# Interface Changes in a Nanobody Against a Caulobacter Toxin

## The starting design and its seat on the target

The target is a toxin from Caulobacter; the chain modelled here may be one domain of a longer protein. The binder is a nanobody of 122 residues, which meets the target through its three variable loops, CDR1, CDR2 and CDR3. Both chains are numbered sequentially from their first residue.

Target sequence: MSHYELTPLARFDMREIWTYTVRQWGRRVADGYIRDLSTTLEKIAREPYVGVAAEWIEEDCRKYVFRSHVIFYTPMKEGVVVARILHQQMDAPSRLG

Starting binder sequence: QVQLQESGGGSVQAGGSLTLSCAASGYTFSLVAMGWFRQAPGKENEGVAAISLAYGFTTYADSVKGRFTISRDNAKDTVYLRMNSLKPEDTAIYYCASSRRGGFGFEDYDYWGQGTQVTVSS

Computed backbone of the complex, before any changes:
Amino acid sequence: MSHYELTPLARFDMREIWTYTVRQWGRRVADGYIRDLSTTLEKIAREPYVGVAAEWIEEDCRKYVFRSHVIFYTPMKEGVVVARILHQQMDAPSRLG
Amino acid sequence: QVQLQESGGGSVQAGGSLTLSCAASGYTFSLVAMGWFRQAPGKENEGVAAISLAYGFTTYADSVKGRFTISRDNAKDTVYLRMNSLKPEDTAIYYCASSRRGGFGFEDYDYWGQGTQVTVSS
């Protein structure tokens, strides 16, 4: 059975995404975005090699673009471990991975 | 391994301004926040300011709100502390710190710089 696990860093990233999105567009939009992001993480867990190699981060690290964010993860035996979820473009309020 | 290097400390008269810089190097992918702490002679360390690296959320000690501004430049892995309206009680060694978990407490920070002295004369 495939599943995803969030590292403490990835959990922090999701809280920051939610907080930022609440401030910009309100709670309903933020909750919807997080729900869609979580659905995407489940899809990645079922197909761990759908992302592209991101070996400059770590040997087995892969990345997958979801809307304005990049999901960094490592495949594992039955799913993935999510390392970070960073904004695709990181100027003043954003960070590049 | 993350290394932090502070710069920009020095002496200034009360009412003056200074900007501290802290450059992070090494494996910075794991960092989520950076901040500044200070220790005055005979006093305990206190958190001064912190910033989340992804979205720039800031936290300040009450004693510096309105006078100090923390900012970051993620392209350079650098944070800044602009200190305006300096007072003699701001005299301290200022330490840059970085965190893999976030927060504003001393125990939330994993990597520390060597410190830079700020001296504010009357």

All structures and binding effects described here are computed by a structure prediction model; none has been measured in a laboratory.

In the starting model, CDR1 lies near the target's Ile57, Phe72 and Arg84. The binder's Phe29 packs against all three, and the backbones of Phe29 and Leu31 each hydrogen-bond to Arg84. Tyr27 hydrogen-bonds to the target's Glu58, and Val32 rests on its Phe12. CDR2 lies along a target helix: Tyr55 packs on Glu16, Ile17 and Tyr20 and hydrogen-bonds to His69, Phe57 covers Glu16, Thr19, Tyr20 and Arg23, and Ser52 hydrogen-bonds to Glu16. CDR3 makes only slight contact.

Each variant below is built on the best design so far, called the parent.

## Two aromatic side chains in CDR1 and CDR2

The first variant carries F29L, in CDR1. One would expect it, compared with the parent, to bind the target much more weakly. In the parent, Phe29 packs on the target's Ile57, Phe72 and Arg84, while its backbone hydrogen-bonds to Arg84. The model no longer places Leu29 with confidence. Leucine is also hydrophobic, but it is smaller and has no aromatic ring, so it probably fills this site less well. The parent is kept.

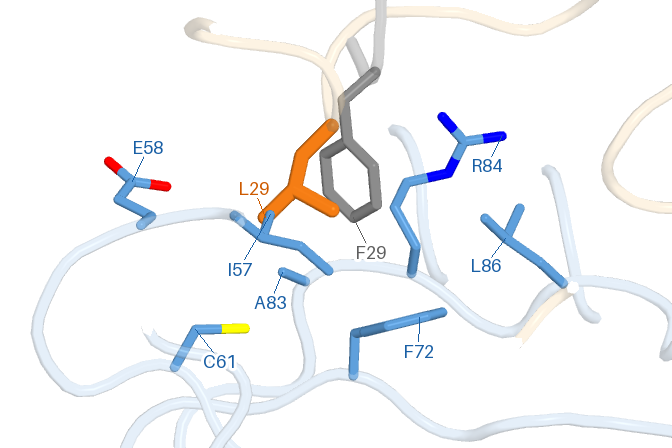
F29L in close-up, with the old side chain gray, the new one orange and the target's residues, including Ile57, Phe72 and Arg84, in blue. The close-ups each come from a single predicted structure, whose polar contacts are dashed; the description keeps to bonds found in a majority of the models.

The next variant carries F57H, in CDR2. Summary for F57H: a large predicted setback. Phe57 spreads over the target's Glu16, Thr19, Tyr20 and Arg23, and the position of His57 cannot be trusted in the new model. Histidine keeps an aromatic ring but is smaller and more polar, which likely suits this packing site less than phenylalanine does. Phe57 stays.

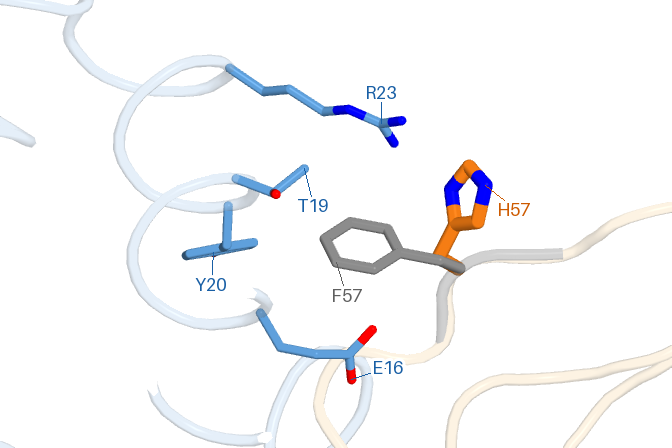
F57H, laid onto the earlier design's pose, beside the target's Glu16, Thr19, Tyr20 and Arg23.

## The tip of CDR3, with CDR1 and CDR2 revisited

The next variant carries G102P, in CDR3. G102P makes predicted binding stronger. Gly102 has no side chain and only grazes the target's Phe12, whereas Pro102 packs on Pro8, Leu9 and Phe12. Elsewhere, the binder's Phe29 now also packs on the target's Leu86, and its Ala54 on Met90. The likely reason is that proline offers a nonpolar surface to a nonpolar patch where glycine offers almost none. G102P is carried forward into the parent.

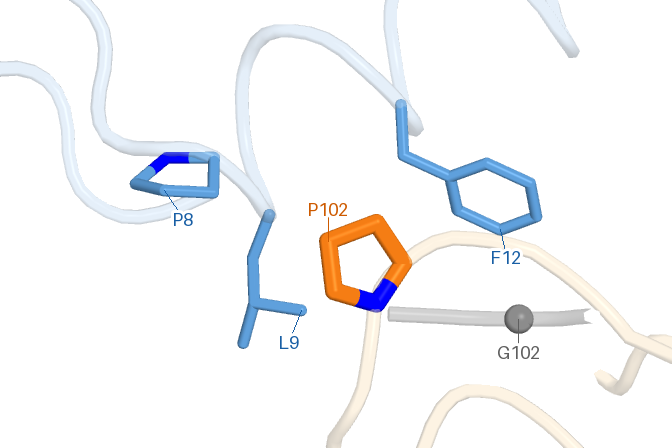
G102P in close-up, with the target's Pro8, Leu9 and Phe12.

The next variant combines F29I in CDR1 with F57S in CDR2. Following F29I and F57S, the modelled complex with the target is far less stable. Phe29 now packs on the target's Ile57, Phe72, Arg84, Leu86 and Leu96, and Phe57 still covers Glu16, Thr19, Tyr20 and Arg23. Neither replacement is placed reliably. Both changes remove an aromatic ring, which probably costs packing, but this variant cannot divide the loss between them. The parent is unchanged.

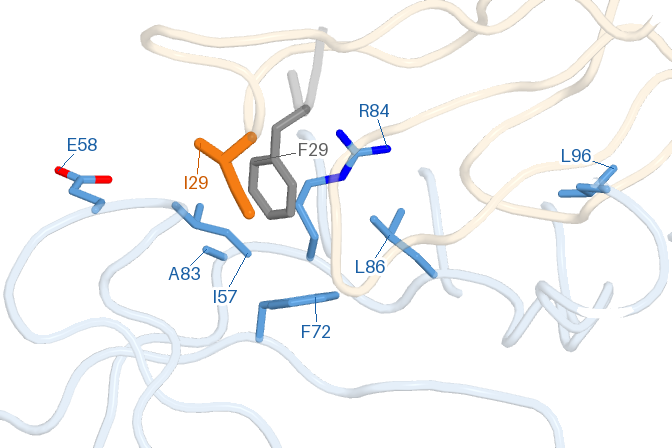
F29I in close-up, with target residues including Ile57, Phe72, Arg84, Leu86 and Leu96.

## Tyr55 on the target helix, and Tyr27 at the loop

The next variant carries Y55R, in CDR2. Versus the parent, the Y55R variant is probably much the weaker binder. Tyr55 packs on the target's Glu16, Ile17 and Tyr20 and hydrogen-bonds to His69. Arg55 has no dependable position in the model. Although an arginine could in principle attract the acidic Glu16, it lacks tyrosine's aromatic ring, and its charge probably does not make up for that. Tyr55 is retained.

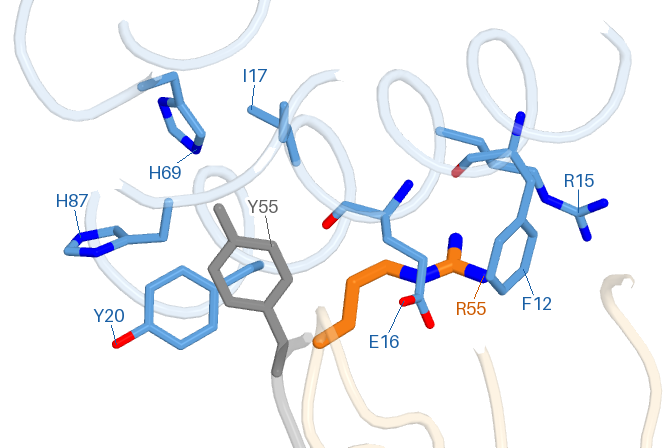
Y55R, laid onto the earlier design's pose, near target residues including Glu16, Ile17, Tyr20 and His69.

The next variant carries Y55F, at the same position. For binding to the target, Y55F is predicted to be strongly detrimental. This change is narrow: phenylalanine keeps the ring and loses only the hydroxyl group. That ring would be expected to suit Ile17 and Tyr20 still, yet the model does not settle on a position for Phe55. The inference is that the polar hydroxyl, and with it the hydrogen bond to the target's His69, matters as well as the ring. The change is dropped.

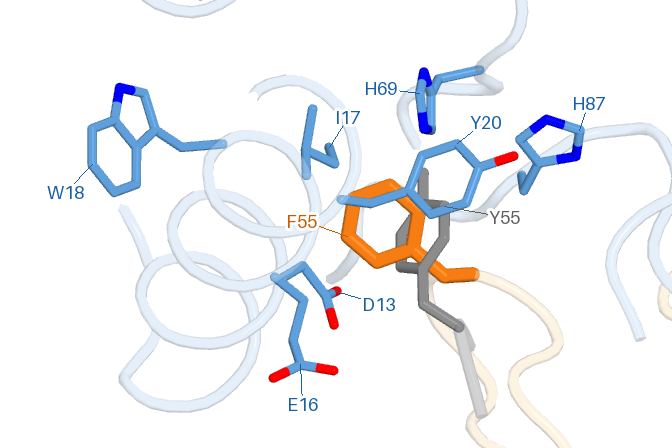
Y55F in close-up, with target residues including Glu16, Ile17, Tyr20 and His69.

The next variant carries Y27M, in CDR1. One would expect it, compared with the parent, to bind the target more weakly, though the predicted loss is smaller than those at Phe29 or Tyr55. Tyr27 hydrogen-bonds to the target's Glu58. Met27 is not confidently placed, and its side chain has no hydroxyl with which to replace that bond, a plausible reason for the loss. Tyr27 remains in the parent.

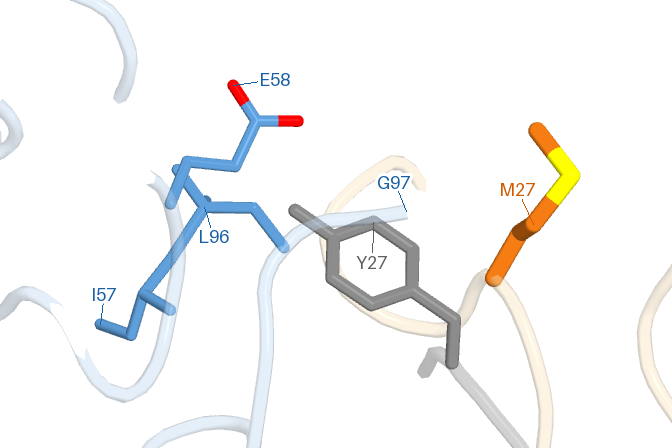
Y27M in close-up, with target residues including Ile57 and Glu58.

## Paired changes around Pro102

The next variant combines A54K in CDR2 with P102M in CDR3. Summary for A54K and P102M: a large predicted setback. In the parent, Ala54 packs on the target's Met90, and Pro102 on its Pro8, Leu9 and Phe12. Neither new side chain has a reliable position. Lysine brings a positive charge to a nonpolar contact, which may be unfavorable; methionine is itself nonpolar, so polarity gives no reason to fault it. The two effects cannot be separated, and neither change is kept.

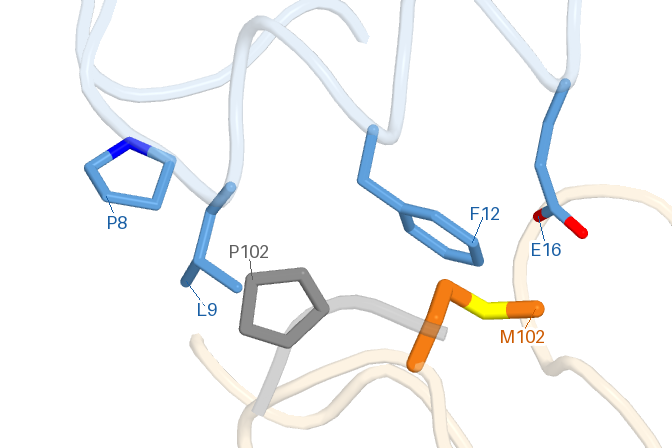
P102M, laid onto the earlier design's pose, near the target's Pro8, Leu9, Phe12 and Glu16.

The next variant combines T28Q in CDR1 with P102V in CDR3. T28Q and P102V together make predicted binding much weaker. Thr28 uses its side chain to hydrogen-bond to the backbone of the target's Arg95, while Pro102 packs on Pro8, Leu9 and Phe12. Both replacements lack a confident placement. Glutamine is still polar and valine still nonpolar, so simple chemistry does not explain the size of the loss, nor can it be assigned to one change. The parent stands.

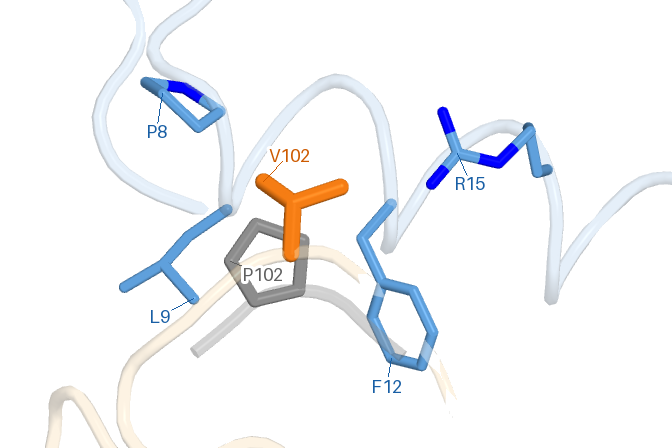
P102V in close-up, with the target's Pro8, Leu9, Phe12 and Arg15.

## CDR2 and CDR1 again, one residue at a time

The next variant carries Y55T, in CDR2. Following Y55T, the modelled complex is far less stable. Tyr55 makes the same contacts as before, with the target's Glu16, Ile17, Tyr20 and His69, and Thr55 is not placed with confidence. Threonine keeps a hydroxyl but loses the aromatic ring. Set beside Y55F, which does the reverse, this suggests that position 55 needs both features in one side chain. Tyr55 is kept.

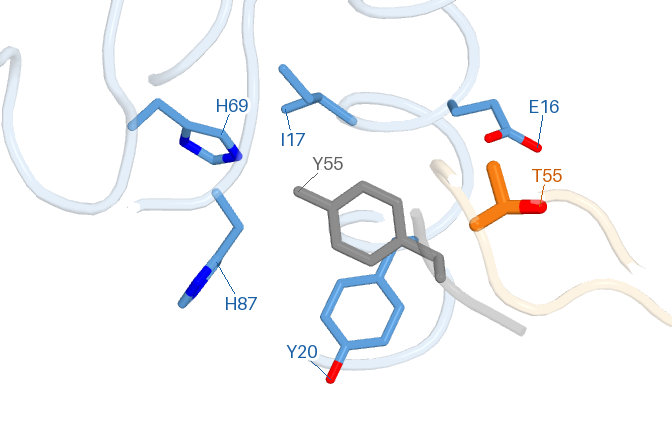
Y55T, laid onto the earlier design's pose, near the target's Glu16, Ile17, Tyr20, His69 and His87.

The next variant carries F29I alone, in CDR1. Versus the parent, the F29I variant is probably much the weaker binder. Phe29 packs on the target's Ile57, Phe72, Arg84, Leu86 and Leu96; Ile29 has no trustworthy position. This isolates the change from its earlier partner, F57S, and shows that F29I is predicted to be damaging by itself. As with leucine, the smaller side chain without a ring probably packs less well. Phe29 stays.

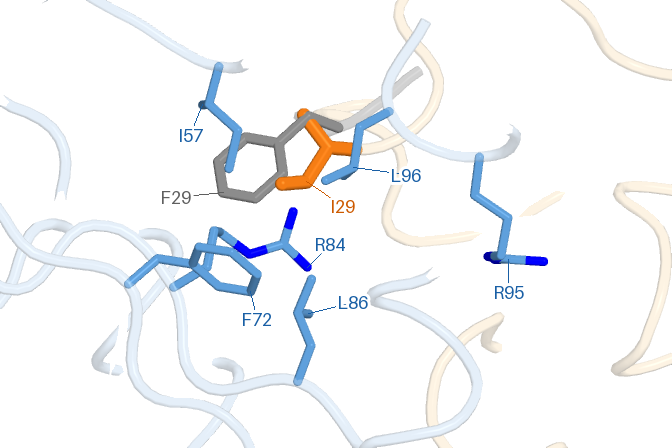
F29I in close-up, with target residues including Ile57, Phe72, Arg84, Leu86 and Leu96.

## The rest of CDR3, with CDR1 and CDR2 partners

The next variant combines R100S and G103S, both in CDR3. For binding to the target, R100S and G103S together are predicted to be beneficial. The contacts do not explain why. Position 100 makes only slight contact with the target's Leu9 before and after, and position 103 likewise with Phe12. Elsewhere, Phe29 stops packing on Leu86 and Ser52 loses its hydrogen bond to Glu16, which would not by themselves suggest a gain. Both serines are carried forward, with the credit undivided.

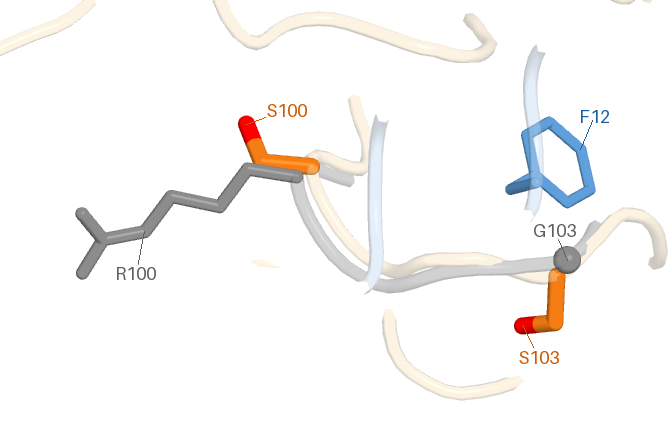
R100S and G103S in close-up, with the target's Phe12.

The next variant combines Y55W in CDR2 with P102S in CDR3. One would expect it, compared with the parent, to bind the target much more weakly. Tyr55 makes its usual contacts, including the hydrogen bond to the target's His69, and Pro102 packs on Pro8, Leu9 and Phe12 while its backbone hydrogen-bonds to Arg15. Neither new residue is confidently placed. Tryptophan is aromatic but bulkier and lacks the hydroxyl, while serine is small and polar; either could contribute to the loss. Both changes are dropped.

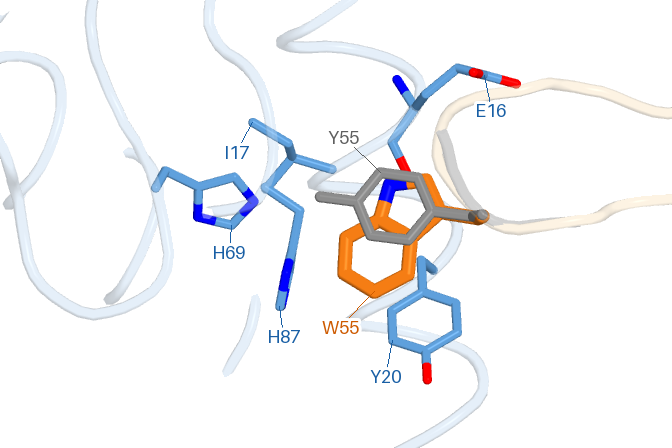
Y55W, laid onto the earlier design's pose, near the target's Glu16, Ile17, Tyr20, His69 and His87.

The next variant combines S30N in CDR1 with S103Q in CDR3. Summary for S30N and S103Q: a predicted improvement. Ser30 only brushes the target's Leu9 and Arg84, whereas Asn30 packs on Leu9. Position 103 still makes only slight contact with Phe12. The larger asparagine may help by covering more of Leu9, but the pair was tested together, so a contribution from Gln103 cannot be excluded. Both changes are carried forward.

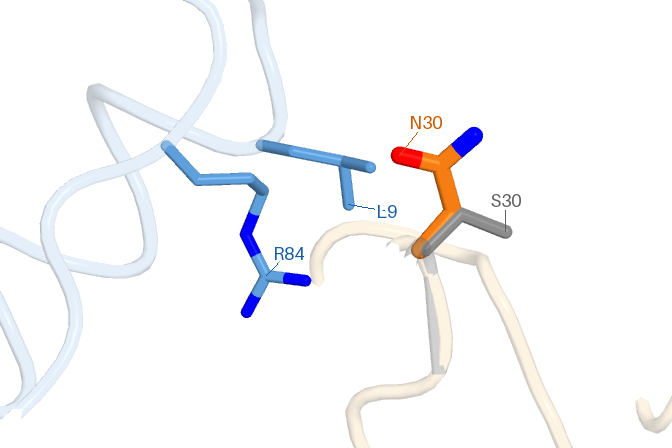
S30N in close-up, with the target's Leu9 and Arg84.

The next variant combines F57G in CDR2 with P102G in CDR3. F57G and P102G together make predicted binding much weaker. Phe57 covers the target's Glu16, Thr19, Tyr20 and Arg23, and Pro102 packs on Pro8, Leu9 and Phe12, with a backbone hydrogen bond to Arg15. Neither glycine is placed reliably. Since glycine has no side chain, packing is probably lost at both sites, in unknown proportion. The parent is unchanged.

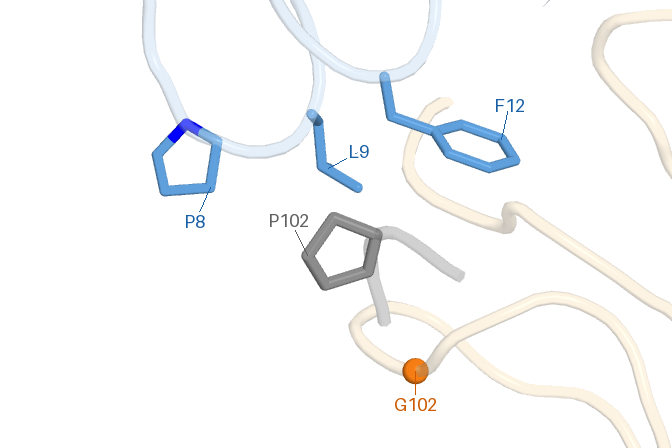
P102G, laid onto the earlier design's pose, near the target's Pro8, Leu9 and Phe12.

The next variant combines Y27R in CDR1 with S52Y in CDR2. Following Y27R and S52Y, the modelled complex is far less stable. Tyr27 uses its side chain to hydrogen-bond to both Glu58 and the backbone of Ile57 on the target. Arg27 forms a salt bridge with Glu58 instead, and Tyr52 packs on Phe12 and Glu16, where Ser52 made only slight contact. The backbone hydrogen bond from Pro102 to Arg15 disappears. The new contacts look favorable, so they do not explain the large loss, and the two changes remain unseparated. Neither is kept.

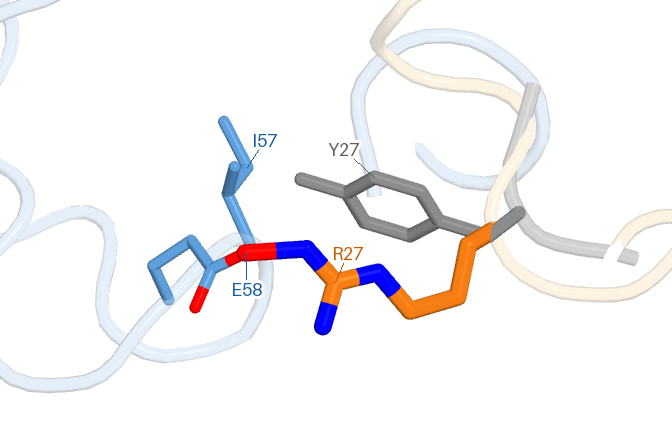
Y27R in close-up, with the target's Ile57 and Glu58.

## The best design and what this target wants

The best design carries S30N, R100S, G102P and G103Q relative to the start, and is predicted to bind far better than it. The model is moderately confident of its interface.

Final binder sequence: QVQLQESGGGSVQAGGSLTLSCAASGYTFNLVAMGWFRQAPGKENEGVAAISLAYGFTTYADSVKGRFTISRDNAKDTVYLRMNSLKPEDTAIYYCASSSRPQFGFEDYDYWGQGTQVTVSS

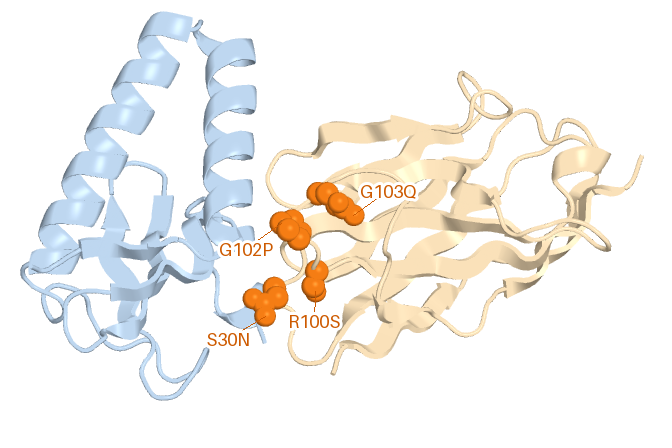
The whole final complex, with the target pale blue, the binder pale orange and the side chains that differ from the start shown as orange spheres.

The predictions favor a binder that holds this target with aromatic side chains from CDR1 and CDR2 and a small nonpolar contact from CDR3. At position 29, they favor phenylalanine against the target's Ile57, Phe72 and Arg84; leucine and isoleucine each fail there alone, so being hydrophobic is not enough. At position 55, tyrosine is favored over every alternative tried. Phenylalanine, threonine and arginine each lose heavily alone, which points to a need for both ring and hydroxyl beside Ile17, Tyr20 and His69. Tryptophan fits that reading, though it was tried only with a second change.

At position 57, phenylalanine is favored over the target's Thr19, Tyr20 and Arg23. Histidine is poor alone; serine and glycine appear only in losing pairs. At position 27, tyrosine is favored near Glu58: methionine is worse, and arginine, despite its salt bridge, belongs to a pair that does much worse.

At position 102, proline is clearly favored over glycine against Pro8, Leu9 and Phe12. Methionine, valine and serine also appear in losing variants, but always with a partner, so the case against them is weaker. Asparagine at position 30 may help by covering Leu9, and the changes at positions 100 and 103 accompany gains that the contacts leave unexplained. Overall, the predictions advise against trimming or replacing the aromatic anchors, and against assuming that a new charge or an added contact will repay the loss of an established one.